User: The target is a putative hemerythrin from Acidicapsa: MWNHACSVGIEAMDDQHGVLMDTLNELLTALARGAGQTAVRQLMERLIGLTRLHFQSEERLMERYAFPGLAAHAEEHQRLLNKLARWHGQALQGAGSELRGVVEGLREWFQTHTEGADQEYGPWLREHGVR
The starting minibinder is: MSRRMKRAIAKAYLSLMRLRAREGGRPYDPDAAVASFREFLPKVTSDLGDRRESVELFEELMAQ

Backbone model:
């Protein structure tokens, strides 16, 4: 379960971070229980779609309020999106035993990103009246 | 998908569309927004019931 310690101080972003973490945890639970390939693929595709939506939302919000760190932040996002595209292609080829490790690494990435880079935009946005 | 997750996704998508409309200097078009959200939903769910409820939630949020 995602904890309030990961808040960036922007309600919409905190809500979206929670949705992503819930999806990651659901995927890990499905893998631990040996869920079928169809269920796992559906959760993977959900995670990828939600990640893309979330990154677009963050970047547009940062752009709207001229956050100076936008370019570096978007570069981190693009690197993850590239990894997700490779992961999706590999999963279609049946690399099941390494899949749990990949999902655990993704969860760690999101935690680290939220606790680090995402914390930089929160004070900026709040100073500009975003809640 | 839970109702809470569907609402959060709808809220996120609506917020993104409103930001894009402001950047383009164009009036927000509710019918186009719903159509766009419908096209997005297959990327996050294959369940037709989820899609219907998500659209209903999206429309409720637009009305607020």
How does this design sit on the target?

Advisor: The structures and binding effects discussed here all come from prediction, not measurement. The binder lays two helices against a mostly helical face of the target. In the middle, its Ile9, Ala12, Tyr13, Phe40 and Val44 cover a nonpolar patch formed by the target's Gly49, Leu50 and Leu53. Along the binder's first helix, Met5 rests on target Val19, Lys11 pairs with target Asp15, and Leu16 and Leu19 reach target Arg60. Near that helix's end, binder Arg20 and Arg22 lie close to like charges, the target's Arg60 and Arg64.

User: Should I expect R22W to leave binding intact, or change it?

Advisor: Change it, for the worse, by prediction. Tryptophan removes the positive charge near target Arg64 and lies against that residue instead. Elsewhere, though, binder Met5 loses target Val19 and binder Leu19 loses target Leu61, so the bulky ring may relieve repulsion at some cost to the helix's fit.

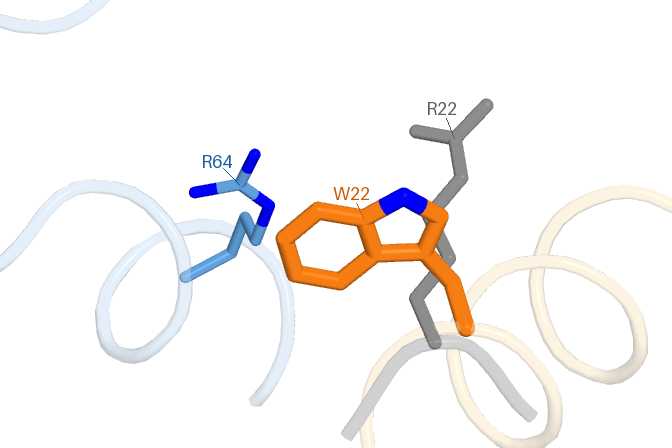
R22W beside target Arg64, with the old side chain in gray, the new one in orange and target residues in blue. Only one of the repeated predictions is pictured each time, with dashes for its possible hydrogen bonds; the text goes by what most predictions agree on, which may be fewer bonds.

User: Give a verdict on R20D/T45W: tighter, looser, or same binding?

Advisor: Looser, as modelled. Binder Asp20 turns the repulsion with target Arg60 into a salt bridge. In a binder loop, Trp45 leans on target Arg46, which threonine only grazed. Both contacts look useful, so they do not explain the decline, and neither substitution can be blamed individually.

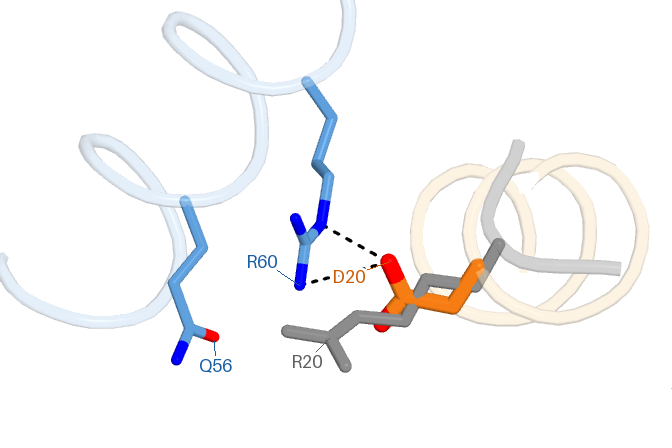
R20D with target Gln56 and Arg60.

User: Is binding enhanced by the F40L mutant?

Advisor: No, it is predicted to be greatly diminished. In the baseline, Phe40 extends from the binder's second helix onto target Leu53. With leucine there, no reliable binding arrangement emerges. Leucine is also nonpolar, so the ring's size or flat shape probably matters.

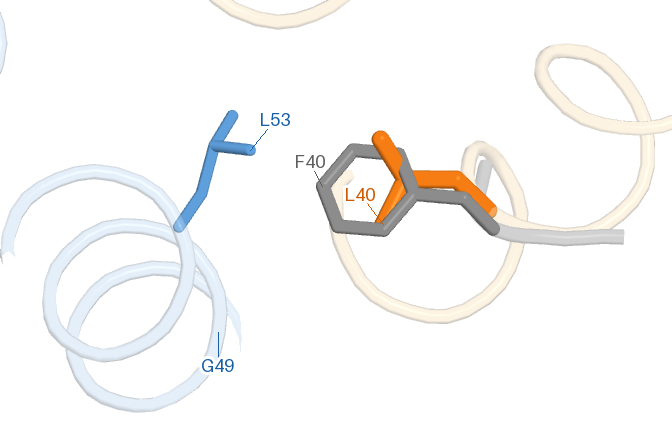
F40L with target Gly49 and Leu53.

User: Is the M5K mutant a stronger binder than the baseline?

Advisor: No, it is computed to be much weaker. Lys5 keeps methionine's contact with target Val19 and adds a salt bridge to target Asp22. However, binder Met1 and the Val44 backbone both let go of target Arg46, and binder Lys11 parts from target Asp15. The new charge pair seems to come at the expense of contacts across the site.

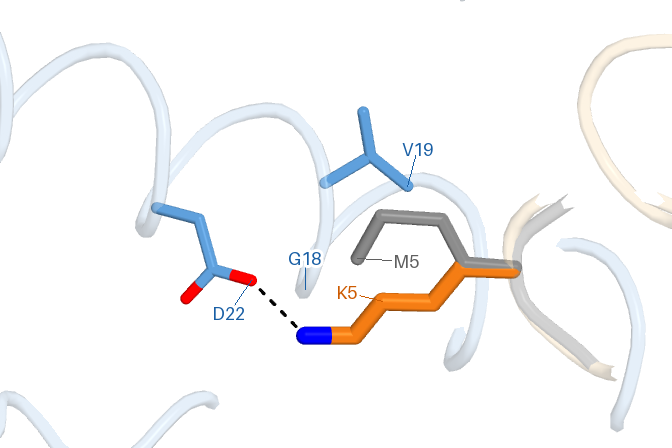
M5K with target Gly18, Val19 and Asp22, the old binder overlaid on the new pose.

User: Would F40L/V44F be a stronger or a weaker candidate for binding?

Advisor: Much weaker, the predictions suggest. Binder Phe44 preserves valine's backbone hydrogen bond to target Arg46 and its contact with target Gly49 and Leu50. Binder Leu40, however, makes no lasting contact where phenylalanine met target Leu53. A ring at position 44 apparently cannot replace the one at 40.

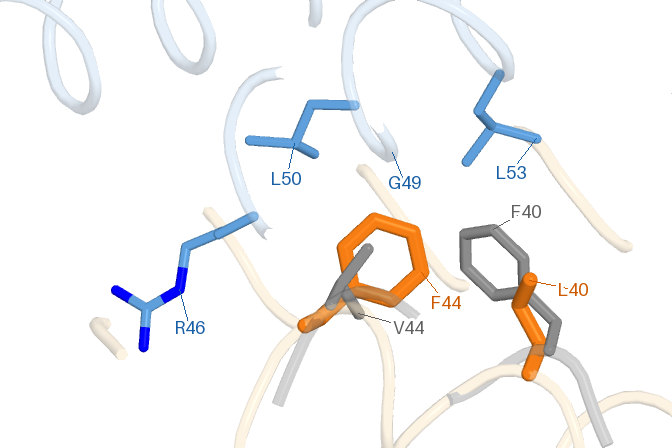
F40L/V44F with target Arg46, Gly49, Leu50 and Leu53.

User: Does the F40I mutant bind less well than the baseline?

Advisor: Yes, far less well in the prediction. The binder no longer settles into a dependable position. Isoleucine, like leucine, is smaller than phenylalanine, which strengthens the inference that covering target Leu53 from here takes more than a nonpolar side chain.

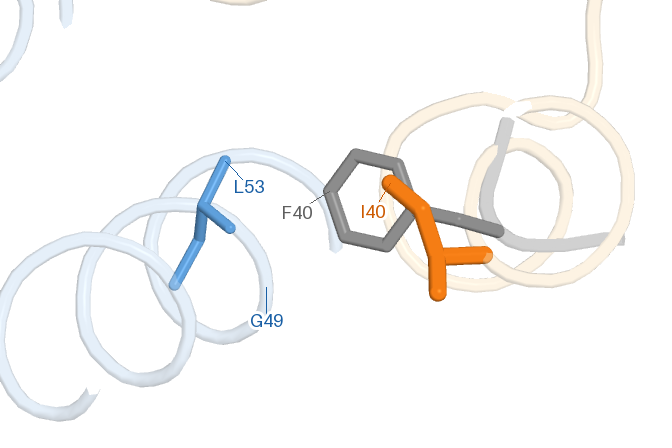
F40I with target Gly49 and Leu53.

User: Should I expect A12D to preserve binding, or change it?

Advisor: Expect a change for the worse. Binder Asp12 still touches target Gln16 and Leu53, as alanine did, and adds hydrogen bonds to target Gln16 and Ser57. Next door, binder Lys11 loses its salt bridge with target Asp15. Partly burying a charge beside a leucine may cost more than those hydrogen bonds repay.

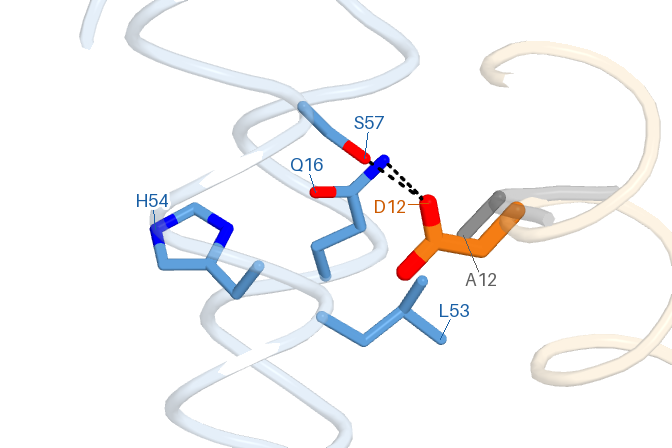
A12D with target Gln16, Leu53, His54 and Ser57.

User: What is the verdict on F40L/S46D: tighter, looser, or the same?

Advisor: Far looser, by prediction. The baseline has binder Phe40 on target Leu53 and binder Ser46, in a loop, hydrogen-bonded to target Gln42. The mutant has no trustworthy bound arrangement. F40L does that alone, so all we learn of Asp46 is that it offers no rescue.

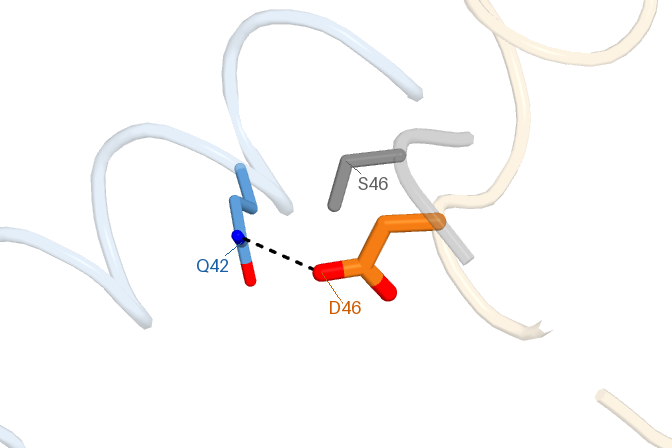
S46D with target Gln42.

User: Does I9L/V44Q enhance binding?

Advisor: No, modelled binding is sharply diminished, and the binder's placement becomes uncertain. Binder Ile9 and Val44 both touch target Leu50 in the baseline. Leucine changes the branching at one position, while glutamine brings a polar amide to the other. Either could upset this nonpolar patch, and their effects cannot be separated.

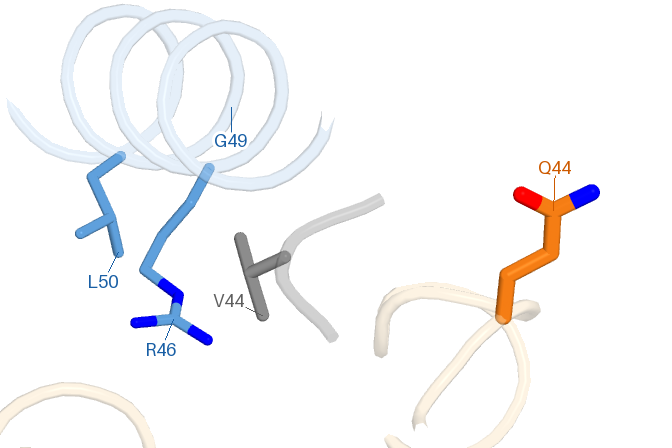
V44Q with target Arg46, Gly49 and Leu50, the mutant overlaid on the earlier design's pose.

User: Is M5Q/K11G a stronger binder than the baseline?

Advisor: No, it is predicted to be far weaker. Binder Gln5 only brushes target Asp22, Thr23 and Glu26, where methionine rested on target Val19. Binder Gly11 gives up the salt bridge to target Asp15, and glycine also tends to destabilize helices. Either substitution, or both, could be responsible.

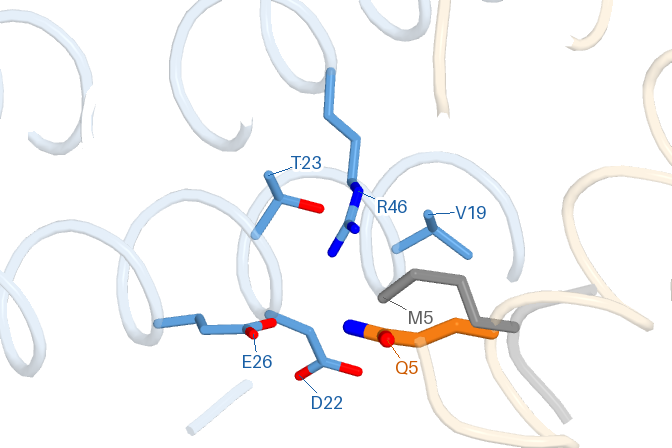
M5Q with target Val19, Asp22, Thr23, Glu26 and Arg46.

User: Would S15R make a stronger or a weaker candidate?

Advisor: Stronger, it seems from the modelling. Ser15, in the binder's first helix, has no consistent partner, whereas arginine is long enough to reach the target's Ala12. Binder Val44 also gains contact with target Arg46, although binder Met5 leaves target Val19. The added reach plausibly widens the interface, and this mutant becomes the baseline.

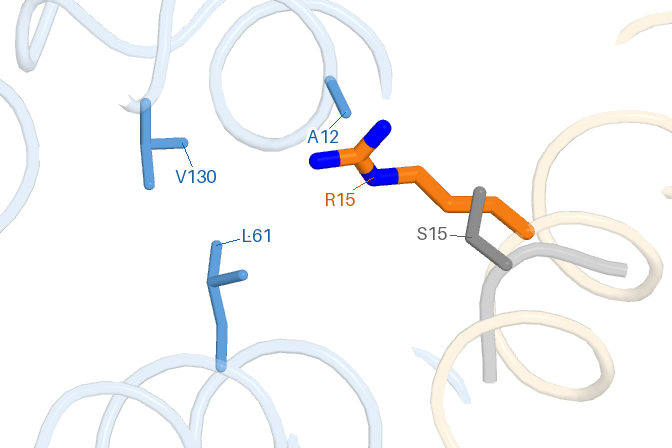
S15R with target Ala12, Leu61 and Val130.

User: Does D29S/V44I bind less well than that baseline?

Advisor: No, it is predicted to bind better. Binder position 29 lies in a loop and has no regular target contact as either residue. Binder Ile44 keeps valine's backbone hydrogen bond to target Arg46 and its contacts with target Arg46, Gly49 and Leu50. The extra carbon may fill the space more snugly, but the contact partners are unchanged and Ser29 could act indirectly. Both substitutions carry forward.

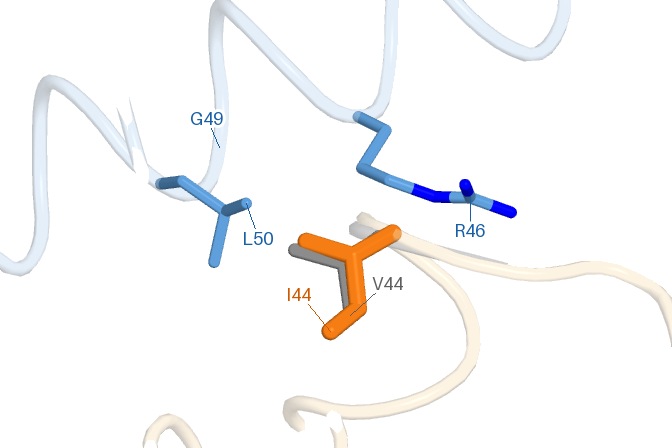
V44I with target Arg46, Gly49 and Leu50.

User: Should I expect R20E/G24A to leave binding as it is, or change it?

Advisor: Change it, for the better, as computed. Binder Arg20 hydrogen-bonded to target Gln56 but lay against the like-charged target Arg60, with which Glu20 now forms a salt bridge. Binder Ala24 lightly touches target Arg64, unlike glycine, and may steady the helix end. The binder also shifts: its Arg4 pairs with target Asp22, its Arg15 reaches target Glu11, and its Arg22 moves away from target Arg64, while its Ala12 trades target Gln16 for Asp15.

Charge matching is a plausible reason, but R20D/T45W also made the bridge to Arg60 and fared worse, so the credit stays with the pair. Both join the baseline.

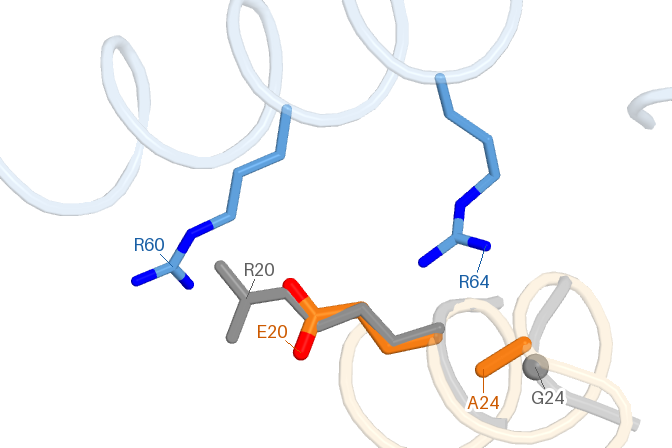
R20E/G24A with target Arg60 and Arg64, the old binder overlaid on the new pose.

User: Give a verdict on R15S: tighter, looser, or same binding?

Advisor: Looser, in the prediction. In the current baseline, binder Arg15 lies along target Glu11, Ala12 and Asp15 and forms salt bridges with both acids. Serine keeps none of this. The binder shifts, picking up some contacts, but its Leu16 leaves target Leu53 and its Glu23 loses a backbone hydrogen bond to target Arg64. This single reversal supports a contribution from Arg15 itself.

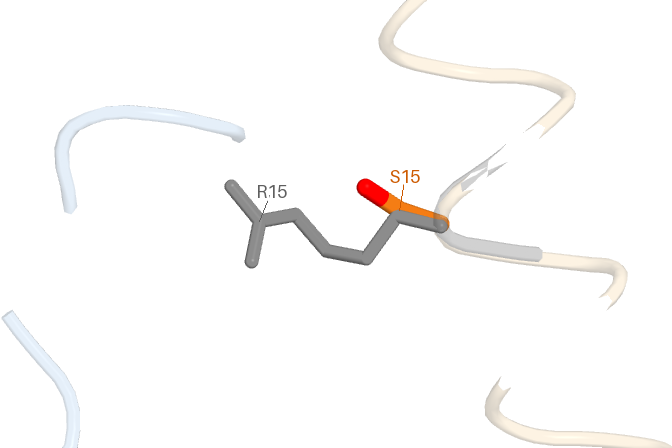
R15S, the old binder overlaid on the new pose, with no target residue near enough to be drawn.

User: Is binding enhanced by R15V/A24E?

Advisor: No, it is modelled as diminished. Binder Val15 still touches the target's Ala12 but cannot pair with the acids, and binder Glu24 lacks alanine's light contact with target Arg64. As the binder shifts, its Lys11 regains target Asp15, but its Glu20 loses target Arg60. The result fits a need for length and positive charge at position 15, though Glu24 may share the blame.

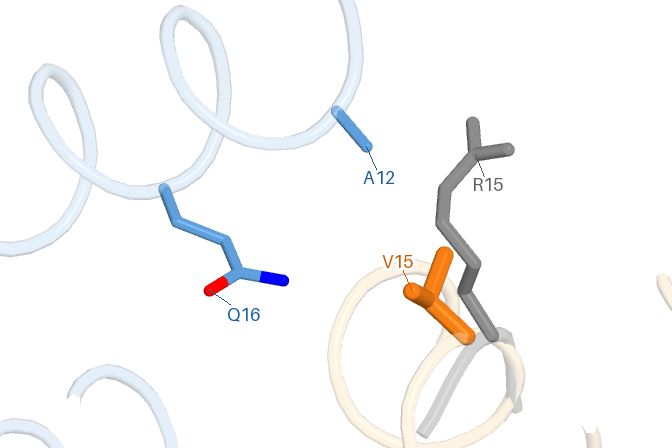
R15V with target Ala12 and Gln16, the old binder overlaid on the new pose.

User: Is the Y13F mutant a stronger binder than the baseline?

Advisor: No, it is predicted to be about equivalent. Binder Phe13 sits on target Leu53 just as tyrosine does, suggesting that the hydroxyl adds little. The salt bridge from binder Arg4 to target Asp22 disappears without evident cost. The baseline keeps Tyr13.

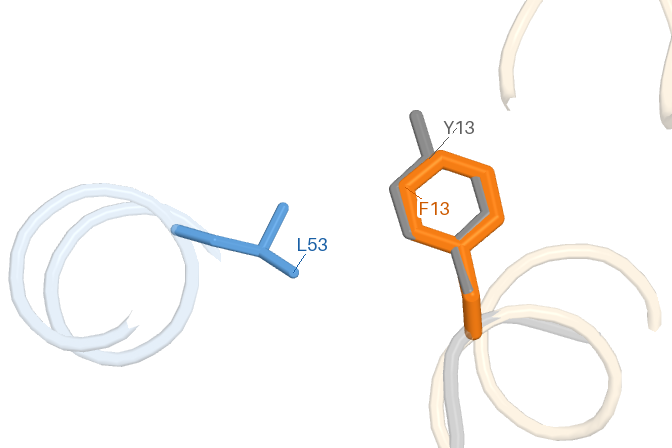
Y13F with target Leu53.

User: Would R4K/Y13D be a stronger or a weaker candidate?

Advisor: Much weaker, it appears, with no credible bound arrangement predicted. Binder Lys4 retains the charge that paired arginine with target Asp22, whereas binder Asp13 puts a small acid where a ring covered target Leu53. Asp13 is the likelier cause, since the Arg4 bridge seemed dispensable in Y13F, but neither substitution is tested alone.

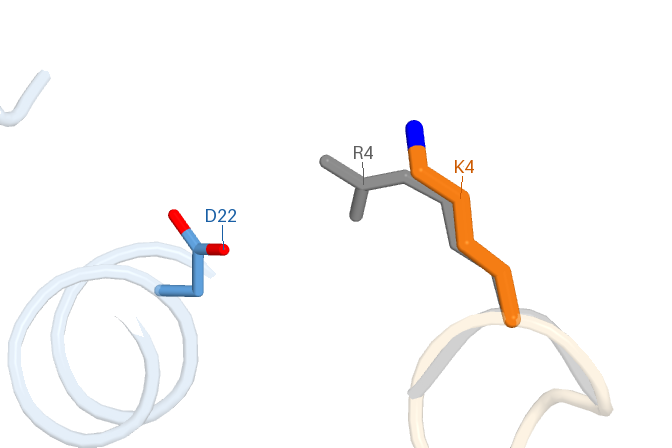
R4K with target Asp22, the mutant overlaid on the earlier design's pose.

User: Which design is best overall?

Advisor: The one carrying S15R/R20E/G24A/D29S/V44I. It is predicted to bind far better than the starting design, and its interface is modelled with confidence.
Its sequence is: MSRRMKRAIAKAYLRLMRLEAREAGRPYSPDAAVASFREFLPKITSDLGDRRESVELFEELMAQ

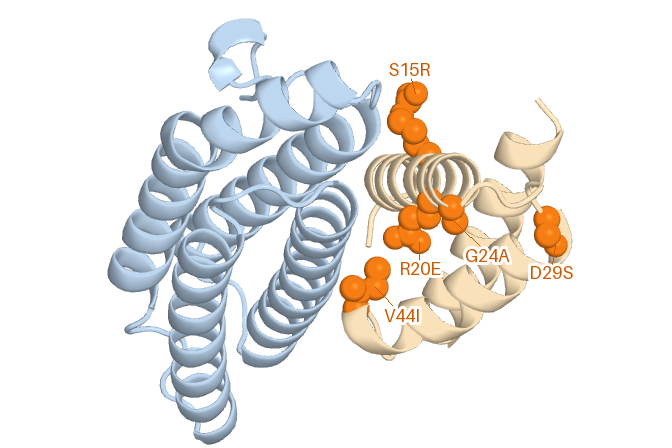
The whole final complex, with the target in pale blue, the binder in pale orange and the side chains that differ from the start as orange spheres.

User: What does this target want from a binder?

Advisor: The predictions favor a nonpolar center over target Gly49, Leu50 and Leu53. Binder Phe40 has the clearest support, since every mutant replacing it fares far worse. Position 13 accepts either tyrosine or phenylalanine, and the best design completes the center with Ile9, Leu16 and Ile44. It also keeps Met5 and a small, uncharged Ala12.

Around that center, the predictions favor complementary charges, above all binder Arg15 against target Glu11 and Asp15. Binder Glu20 facing target Arg60 is favored together with Ala24, in a design where binder Leu19 meets target Leu61 and binder Glu23 hydrogen-bonds to target Arg64 and Tyr65.

They disfavor smaller aliphatic residues at binder position 40, short side chains at 15, lysine at 5, aspartate at 12 and tryptophan at 22. Polar residues at 13 or 44 also look risky, though that evidence comes from double mutants. An added salt bridge or hydrogen bond is no guarantee of better predicted binding, especially when contacts elsewhere are lost.